# Nanobody variants against an Acinetobacter IraD/Gp25-like domain-containing protein

Target, an IraD/Gp25-like domain-containing protein from Acinetobacter: MMSCSTGQLLQDEIDSIQQSLTDILSTPLNLRIMRRNYGSRLADLIDQPVNDALIVQLYSAIYTPILRWENRISIEKIAVSNISSGGLMIDLEAVHLLSGQSLNLNIPLKMGAIA

Starting nanobody, numbered sequentially along the chain: DVQLVESGGGLVQAGGSLRVSCAASGRNPYFINDGWFRQAPGKEREFVAAIDRVLNEEYYADSVKGRFTISRDSAKNTVYLQMNSLKPEDTAVYYCAAGNYLRLRRITSEAKWQYWGQGTQVTVSS

Folding the sequences together gives this model.
Amino acid sequence: MMSCSTGQLLQDEIDSIQQSLTDILSTPLNLRIMRRNYGSRLADLIDQPVNDALIVQLYSAIYTPILRWENRISIEKIAVSNISSGGLMIDLEAVHLLSGQSLNLNIPLKMGAIA
Amino acid sequence: DVQLVESGGGLVQAGGSLRVSCAASGRNPYFINDGWFRQAPGKEREFVAAIDRVLNEEYYADSVKGRFTISRDSAKNTVYLQMNSLKPEDTAVYYCAAGNYLRLRRITSEAKWQYWGQGTQVTVSS
């Protein structure tokens, strides 16, 4: 259990979660030889025309990898915006499971080569 | 902006069946939950049923469980509410709603829904 003596330890955990989510969602599947199912197919999806089927695929491509790889939180709500071939904005409402604290996480993703 | 348009309402005798439909259209397709609410004369709007398109989970109010079935046709971007064994107490304006909360058992409040239709009248005669 993280100490509440400064509040800094919980914030450090939240920052770690933010980094983990960014890494999971920005990593293409099958890129890691030892962890082929790590990551997300988001980059493959955001180049496609937006329609009802794509939206379901986008939410699944966000939710499923988080459920698989980031188990310190439980996702309550996902909202996406600014969808383009260069990236998207993801807003998450979640609960930090150990503390019970509600989290509002904003995850801007850039999809493509980071120089 | 999402537009939701209900259809299929009407008059039916008690014990009968009716299916209402909700077609979604518009340029902002960022929702994953479809739901039905209803409002009887002089009463507050109440939750009826919901379906999550990502997890394919369904949730029903206790008053309709076992009699009503929510379903979705993704090809038509349409959600349905099949209402069987109808009772006069089911008489109401039925509203479809759309939103993006993932946990259906926490979405019975109107405040959790972002888009609403105009409603379709269902009348069950005794």

All structures here were computed, and every effect on binding is a prediction, not a measurement.

## R53V

Predicted affinity fell with R53V, which replaced a long, positive CDR2 side chain with a short, branched hydrophobic one. Neither this variant nor the starting design could be placed reliably on the target, so no contacts explained the difference. The starting design remained the baseline.

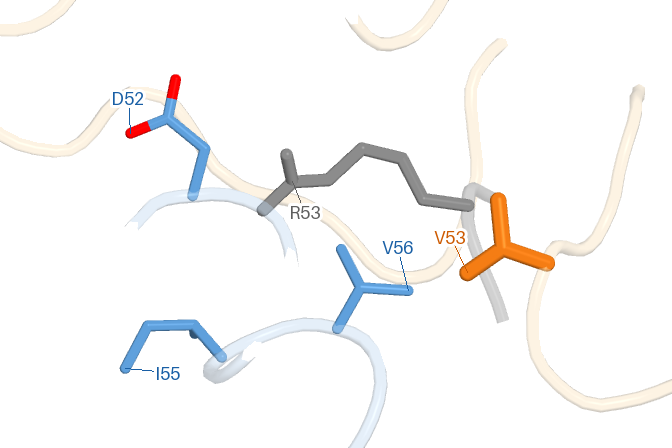
R53V near target Asp52, Ile55 and Val56, with the old side chain in gray, the new one in orange and target residues in blue. Only one of the repeated predictions is pictured each time, with dashes for its possible hydrogen bonds; the text goes by what most predictions agree on, which may be fewer bonds.

## R106D

Reversing a CDR3 charge with R106D raised predicted affinity. The nanobody now had a credible binding pose, although its Asp106 made no consistent contact with the target. Any benefit was probably indirect, perhaps through the shape or charge of this arginine-rich loop. R106D entered the baseline.

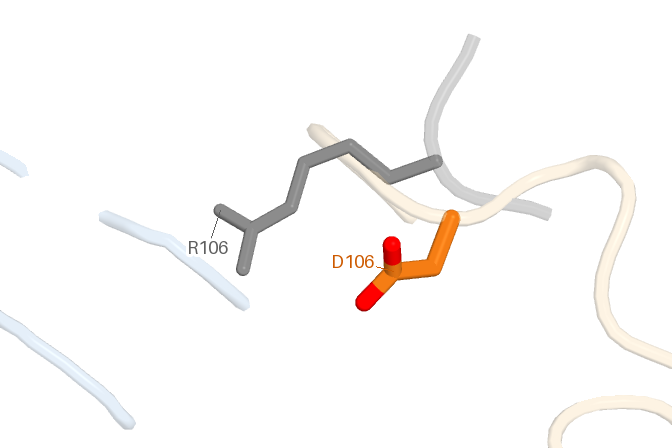
R106D, with the old binder laid onto the new pose and no target residue close enough to draw.

## D52N

D52N, in the binder's CDR2, produced a large rise in predicted affinity. Neither the acid nor its neutral replacement kept up a contact with the target. Elsewhere, binder Arg103 came to rest against target Lys77, bringing like charges together, which hardly accounted for the gain. D52N was carried forward alongside R106D.

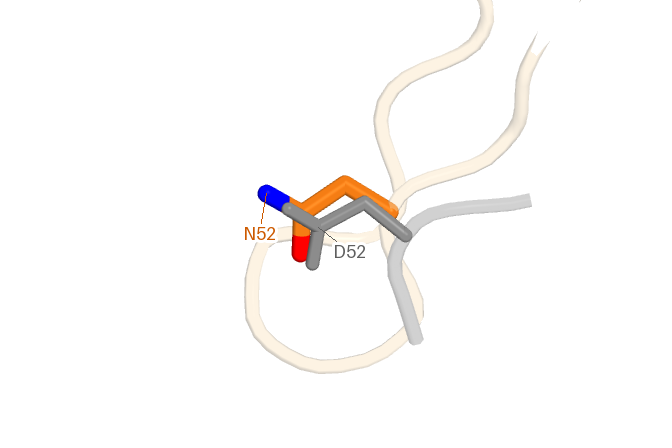
D52N in the binder, with no target residue near enough to be shown.

## Y101G

With Y101G, predicted affinity fell sharply. Tyr101 in CDR3 had lain against Lys77 and Ala79 on a target strand, whereas the glycine variant had no reliable pose. Removing the side chain probably cost that packing and made the loop more flexible. The baseline kept Tyr101.

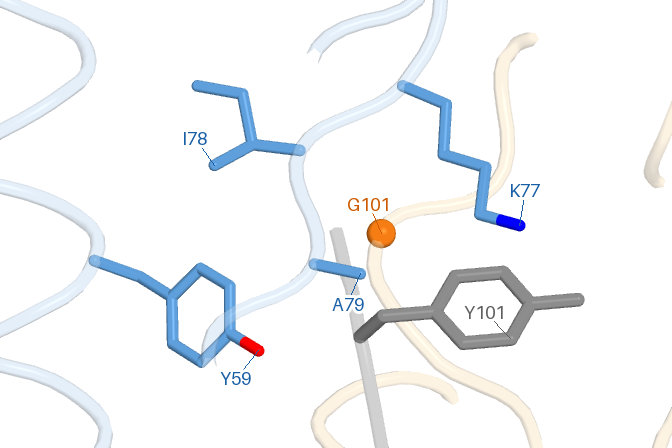
Y101G laid onto the earlier pose, beside target Tyr59, Lys77, Ile78 and Ala79.

## Y30N/R53N/Y101L

A steep fall in predicted affinity followed Y30N/R53N/Y101L, and the binding pose became uncertain. In the baseline, CDR1 Tyr30 covered target Val50, Asn51, Asp52 and Ile55, where a loop meets a helix. Binder Arg53 formed a salt bridge with target Asp52 and leaned on Val56, while binder Tyr101 lay on the strand.

The mutations removed both aromatic rings and the positive charge at once, so their separate costs were unknown. None was kept.

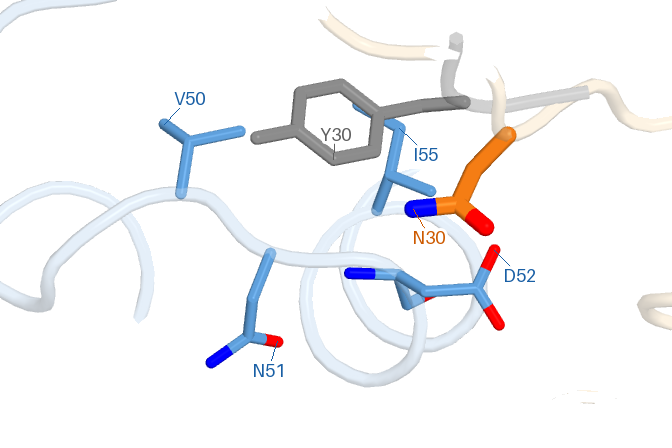
Y30N from the combined variant, laid onto the earlier pose near target Val50, Asn51, Asp52 and Ile55.

## Y30W/L102M/R105H

Y30W/L102M/R105H lowered predicted affinity substantially. The larger Trp30 still reached target Val50 and Ile55, but exchanged Asn51 and Asp52 for Leu58 and Ile83. Binder Leu102 had nestled among target Tyr59, Tyr63 and Ile78, with a backbone hydrogen bond to Ile78. Met102 lost Tyr59 and bonded to the backbone of Glu76 instead.

Binder His105 only grazed target Glu76, where Arg105 had packed. Binder Leu104 also lost its backbone bond to Glu76 and its packing on Tyr63 and Ile75. This suggested that CDR3 had slipped along the target strand, though no single mutation could be blamed. The baseline stood.

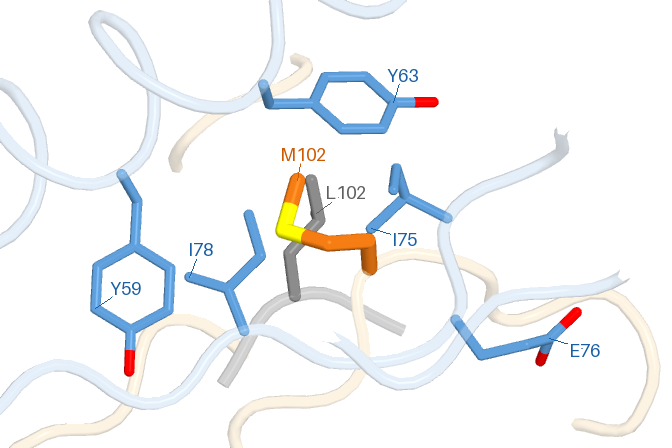
L102M with target Tyr59, Tyr63, Ile75, Glu76 and Ile78, the old binder laid onto the new pose.

## N100E/Y101E/L104I

Predicted affinity rose with the CDR3 mutations N100E/Y101E/L104I. Glu100 preserved the hydrogen bond, involving backbone, that Asn100 had made to target Tyr59. Ile104, like the leucine, sat against target Tyr63, Ile75 and Glu76 and paired with the Glu76 backbone.

Glu101 retained the tyrosine's packing on target Lys77 and Ala79 and added a salt bridge to Lys77. That charge pairing was a plausible source of the gain, but the variant did not isolate it. All three mutations joined the baseline.

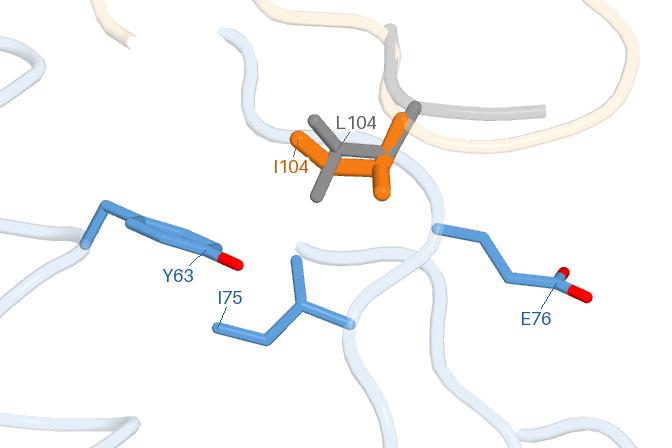
L104I from the combined variant, beside target Tyr63, Ile75 and Glu76.

## E101Y

Restoring the tyrosine alone, E101Y, made predicted affinity fall a long way. Binder Glu101 had both packed on the target strand and paired with Lys77, and without it no dependable pose emerged. Tyrosine had fitted here earlier, so the acid's value seemed to depend on its neighbors. One possibility was that it offset the repulsion between binder Arg103 and target Lys77. Glu101 stayed.

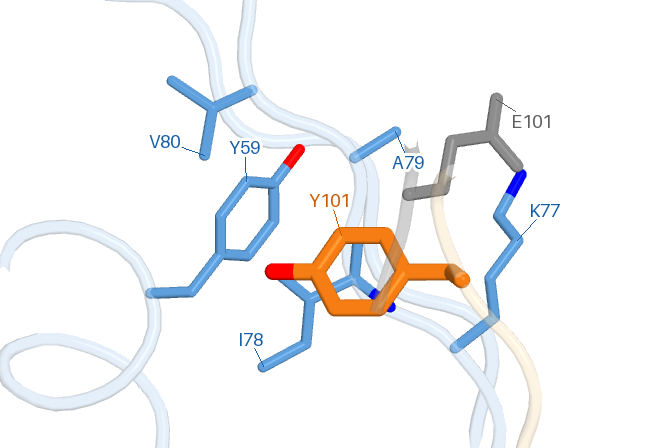
E101Y laid onto the earlier pose, near target Tyr59, Lys77, Ile78, Ala79 and Val80.

## R103Y

R103Y left predicted affinity essentially unchanged. The tyrosine rested on target Lys77 as the arginine had, without the like-charge pairing. Binder Val54 gained contact with target Val56, but binder Tyr30 drew away from target Asp52, and binder Arg105 stopped packing on Glu76. These shifts may have canceled out. The baseline retained Arg103.

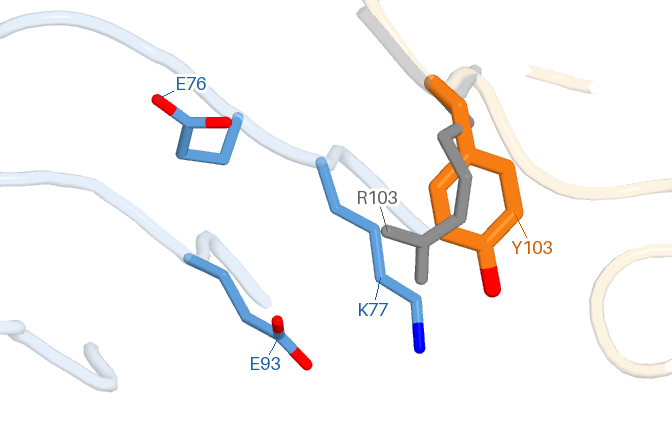
R103Y with target Glu76, Lys77 and Glu93.

## L55Y

For L55Y in CDR2, predicted affinity fell markedly. Binder Leu55 had made a hydrophobic contact with Tyr63 on the target helix, and the variant could not be positioned with confidence. A longer, rigid ring with a polar tip may have fitted poorly where the leucine sat. The mutation was dropped.

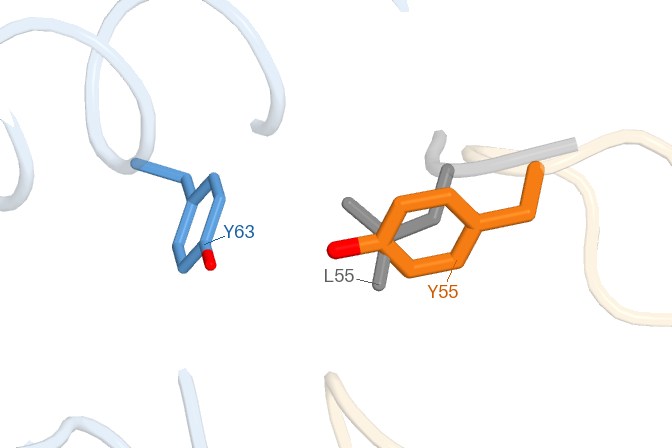
L55Y next to target Tyr63.

## I104D

I104D caused a large fall in predicted affinity and left no trustworthy pose. Binder Ile104 had packed between target Tyr63 and Ile75 while also touching Glu76 and bonding to its backbone. Aspartate would put a charge against a largely hydrophobic patch, close to another acid, which probably explained why it fared so differently from leucine and isoleucine. Ile104 was retained.

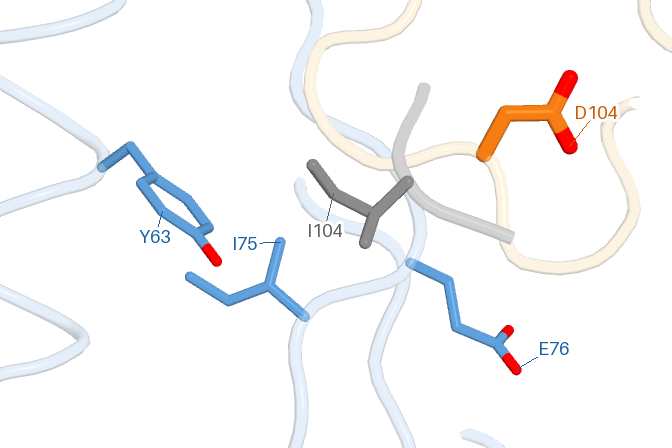
I104D laid onto the earlier pose, with target Tyr63, Ile75 and Glu76.

## V54M

Lengthening a CDR2 side chain with V54M made predicted affinity fall. Val54 had sat against Tyr59 and Ser60 on the target helix, and Met54 kept these contacts while also reaching Tyr63. The wider reach did not explain the loss, although holding a flexible methionine in place may have cost more than it returned. The baseline was unchanged.

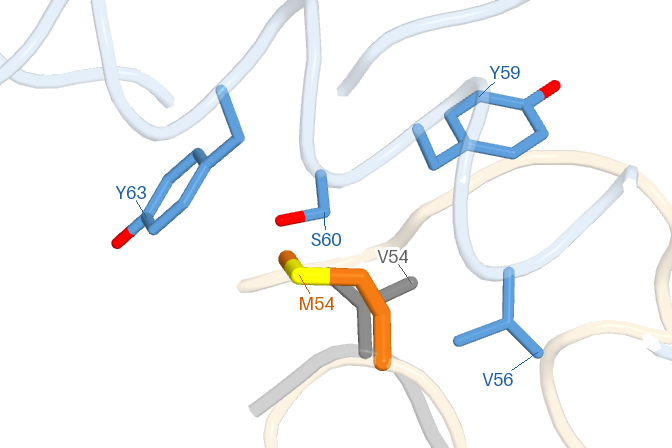
V54M beside target Val56, Tyr59, Ser60 and Tyr63.

## E101Y/R103Y/D106R

Predicted affinity held about level with E101Y/R103Y/D106R. Tyr101 packed on target Lys77 and Ala79 without a salt bridge, Tyr103 lay against Lys77, and Arg106, like the aspartate, had no lasting target contact. As with R103Y alone, binder Val54 gained target Val56, while binder Tyr30 and Arg105 lost their packing on target Asp52 and Glu76, respectively.

The heavy penalty of E101Y alone had therefore disappeared. This fitted the idea that Glu101 mattered most when Arg103 sat near target Lys77, although a contribution from D106R could not be excluded. The variant did not replace the baseline.

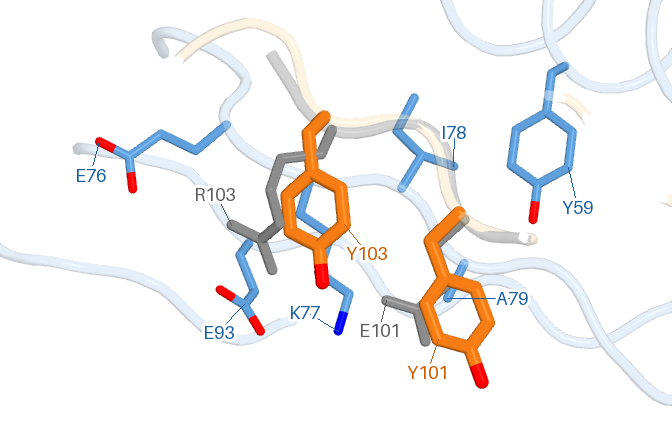
E101Y and R103Y with target Tyr59, Glu76, Lys77, Ile78, Ala79 and Glu93.

## Y30I/R53L/I104V

Y30I/R53L/I104V sent predicted affinity sharply down. Ile30 merely brushed target Ile55 and Tyr59, abandoning most of the patch that Tyr30 had covered. Leu53 still touched target Val56 but could not form the salt bridge to target Asp52. The shorter Val104 had no persistent contact, losing both the packing and the backbone bond to target Glu76.

The losses spread to unmutated positions. Binder Ile32 left target Ile55 and Val56, and the framework residue Arg72 lost its own salt bridge to target Asp52. Contacts had thinned on both helix and strand, with no way to apportion the fall among the mutations. All were set aside.

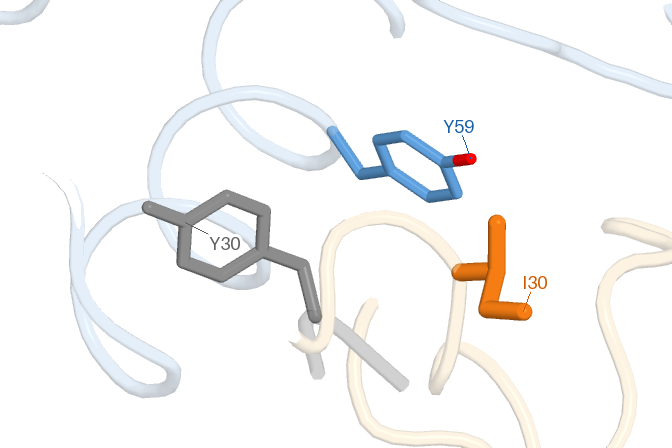
Y30I near target Tyr59, with the old binder laid onto the new pose.

## R105P

A large drop in predicted affinity came with R105P, which had no well-defined pose. Binder Arg105 had packed on target Glu76 and shared a backbone hydrogen bond with it. Proline lacks an amide hydrogen and restricts the backbone, so it probably disrupted the pairing of CDR3 with the target strand. The baseline kept Arg105.

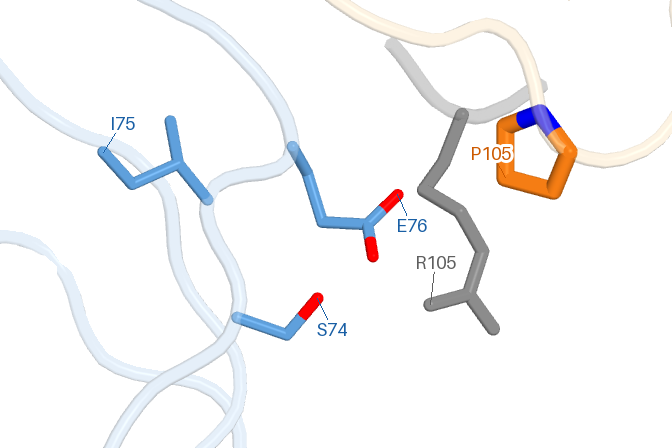
R105P beside target Ser74, Ile75 and Glu76.

## Y30F/R53K/R105P

Predicted affinity also fell steeply for Y30F/R53K/R105P, and the pose was unresolved. Phe30 kept the ring that had covered target Val50 through Ile55, and Lys53 kept the charge that had paired with target Asp52. Because R105P had caused a large fall by itself, the result said little about these two conservative mutations. None was adopted.

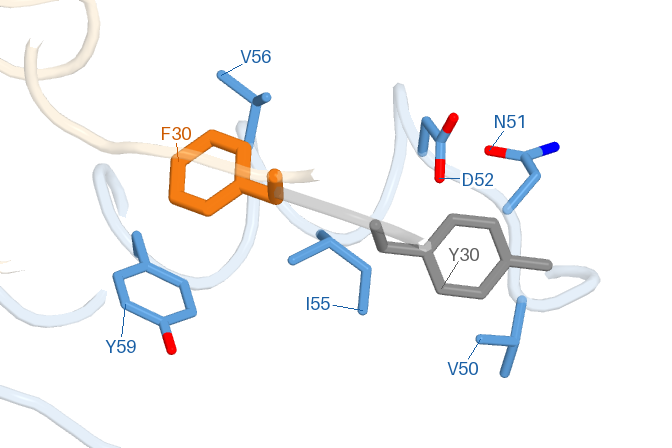
Y30F with target Val50, Asn51, Asp52, Ile55, Val56 and Tyr59.

## L102F

With L102F, predicted affinity fell. Phe102 preserved the leucine's packing on target Tyr59, Tyr63 and Ile78, as well as its backbone bond to Ile78. Nearby, however, binder Ile104 stopped packing on target Glu76, suggesting that the bulkier ring had nudged the loop. Leu102 stayed in the baseline.

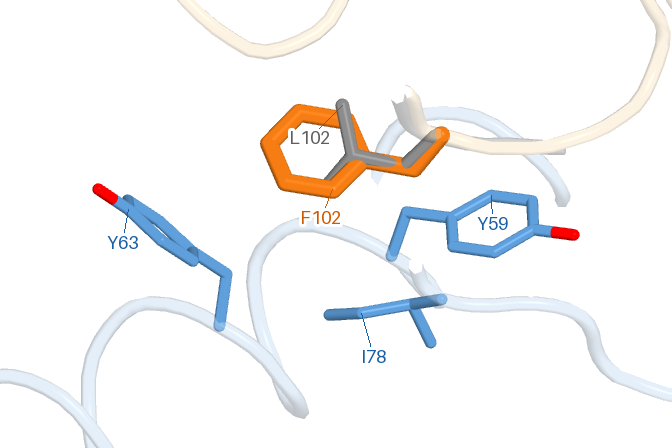
L102F among target Tyr59, Tyr63 and Ile78.

## Final design: D52N/N100E/Y101E/L104I/R106D

The best design carried D52N/N100E/Y101E/L104I/R106D. Its predicted affinity was far above that of the starting nanobody, and its interface was modeled with confidence.

Final sequence: DVQLVESGGGLVQAGGSLRVSCAASGRNPYFINDGWFRQAPGKEREFVAAINRVLNEEYYADSVKGRFTISRDSAKNTVYLQMNSLKPEDTAVYYCAAGEELRIRDITSEAKWQYWGQGTQVTVSS

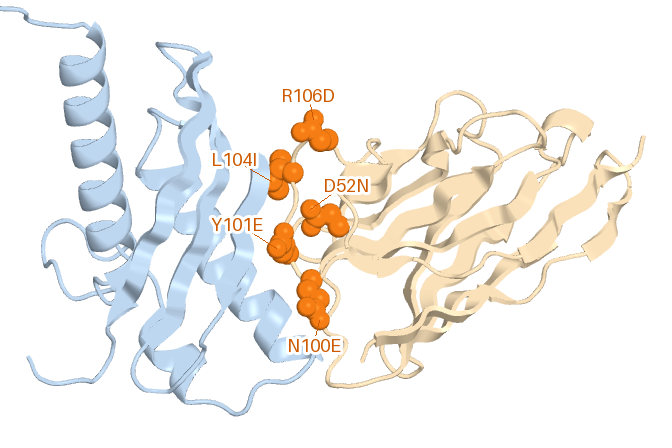
The final complex, with the target in pale blue, the binder in pale orange and side chains that differ from the start as orange spheres.

## What the target wants from a binder

The predictions favored a binder that covered the target helix from Asp52 to Tyr63 while pairing CDR3 with the neighboring strand. Binder Leu102 made a backbone bond to target Ile78, and binder Ile104 and Arg105 did so with Glu76. Medium-sized aliphatic side chains suited positions 102 and 104, where they packed between helix and strand.

On the helix, the favored arrangement placed binder Tyr30 over the starting end and compact hydrophobic residues, Ile32, Val54 and Leu55, along the face. Binder Arg53 and Arg72 supplied positive charge to target Asp52. Tyr30 and Arg53 were changed in the posed designs only together with other positions, so their individual importance remained uncertain.

Near target Lys77, the predictions favored glutamate at binder position 101 when 103 was arginine, though tyrosines at both did about as well in a variant with Arg106. Binder Asn52 and Asp106 each improved predicted affinity when introduced, without steady target contact. The substitutions to avoid, by these predictions, were glycine at 101, aspartate at 104, proline at 105 and the bulkier replacements tried at 54, 55 and 102, even where they kept or added contacts.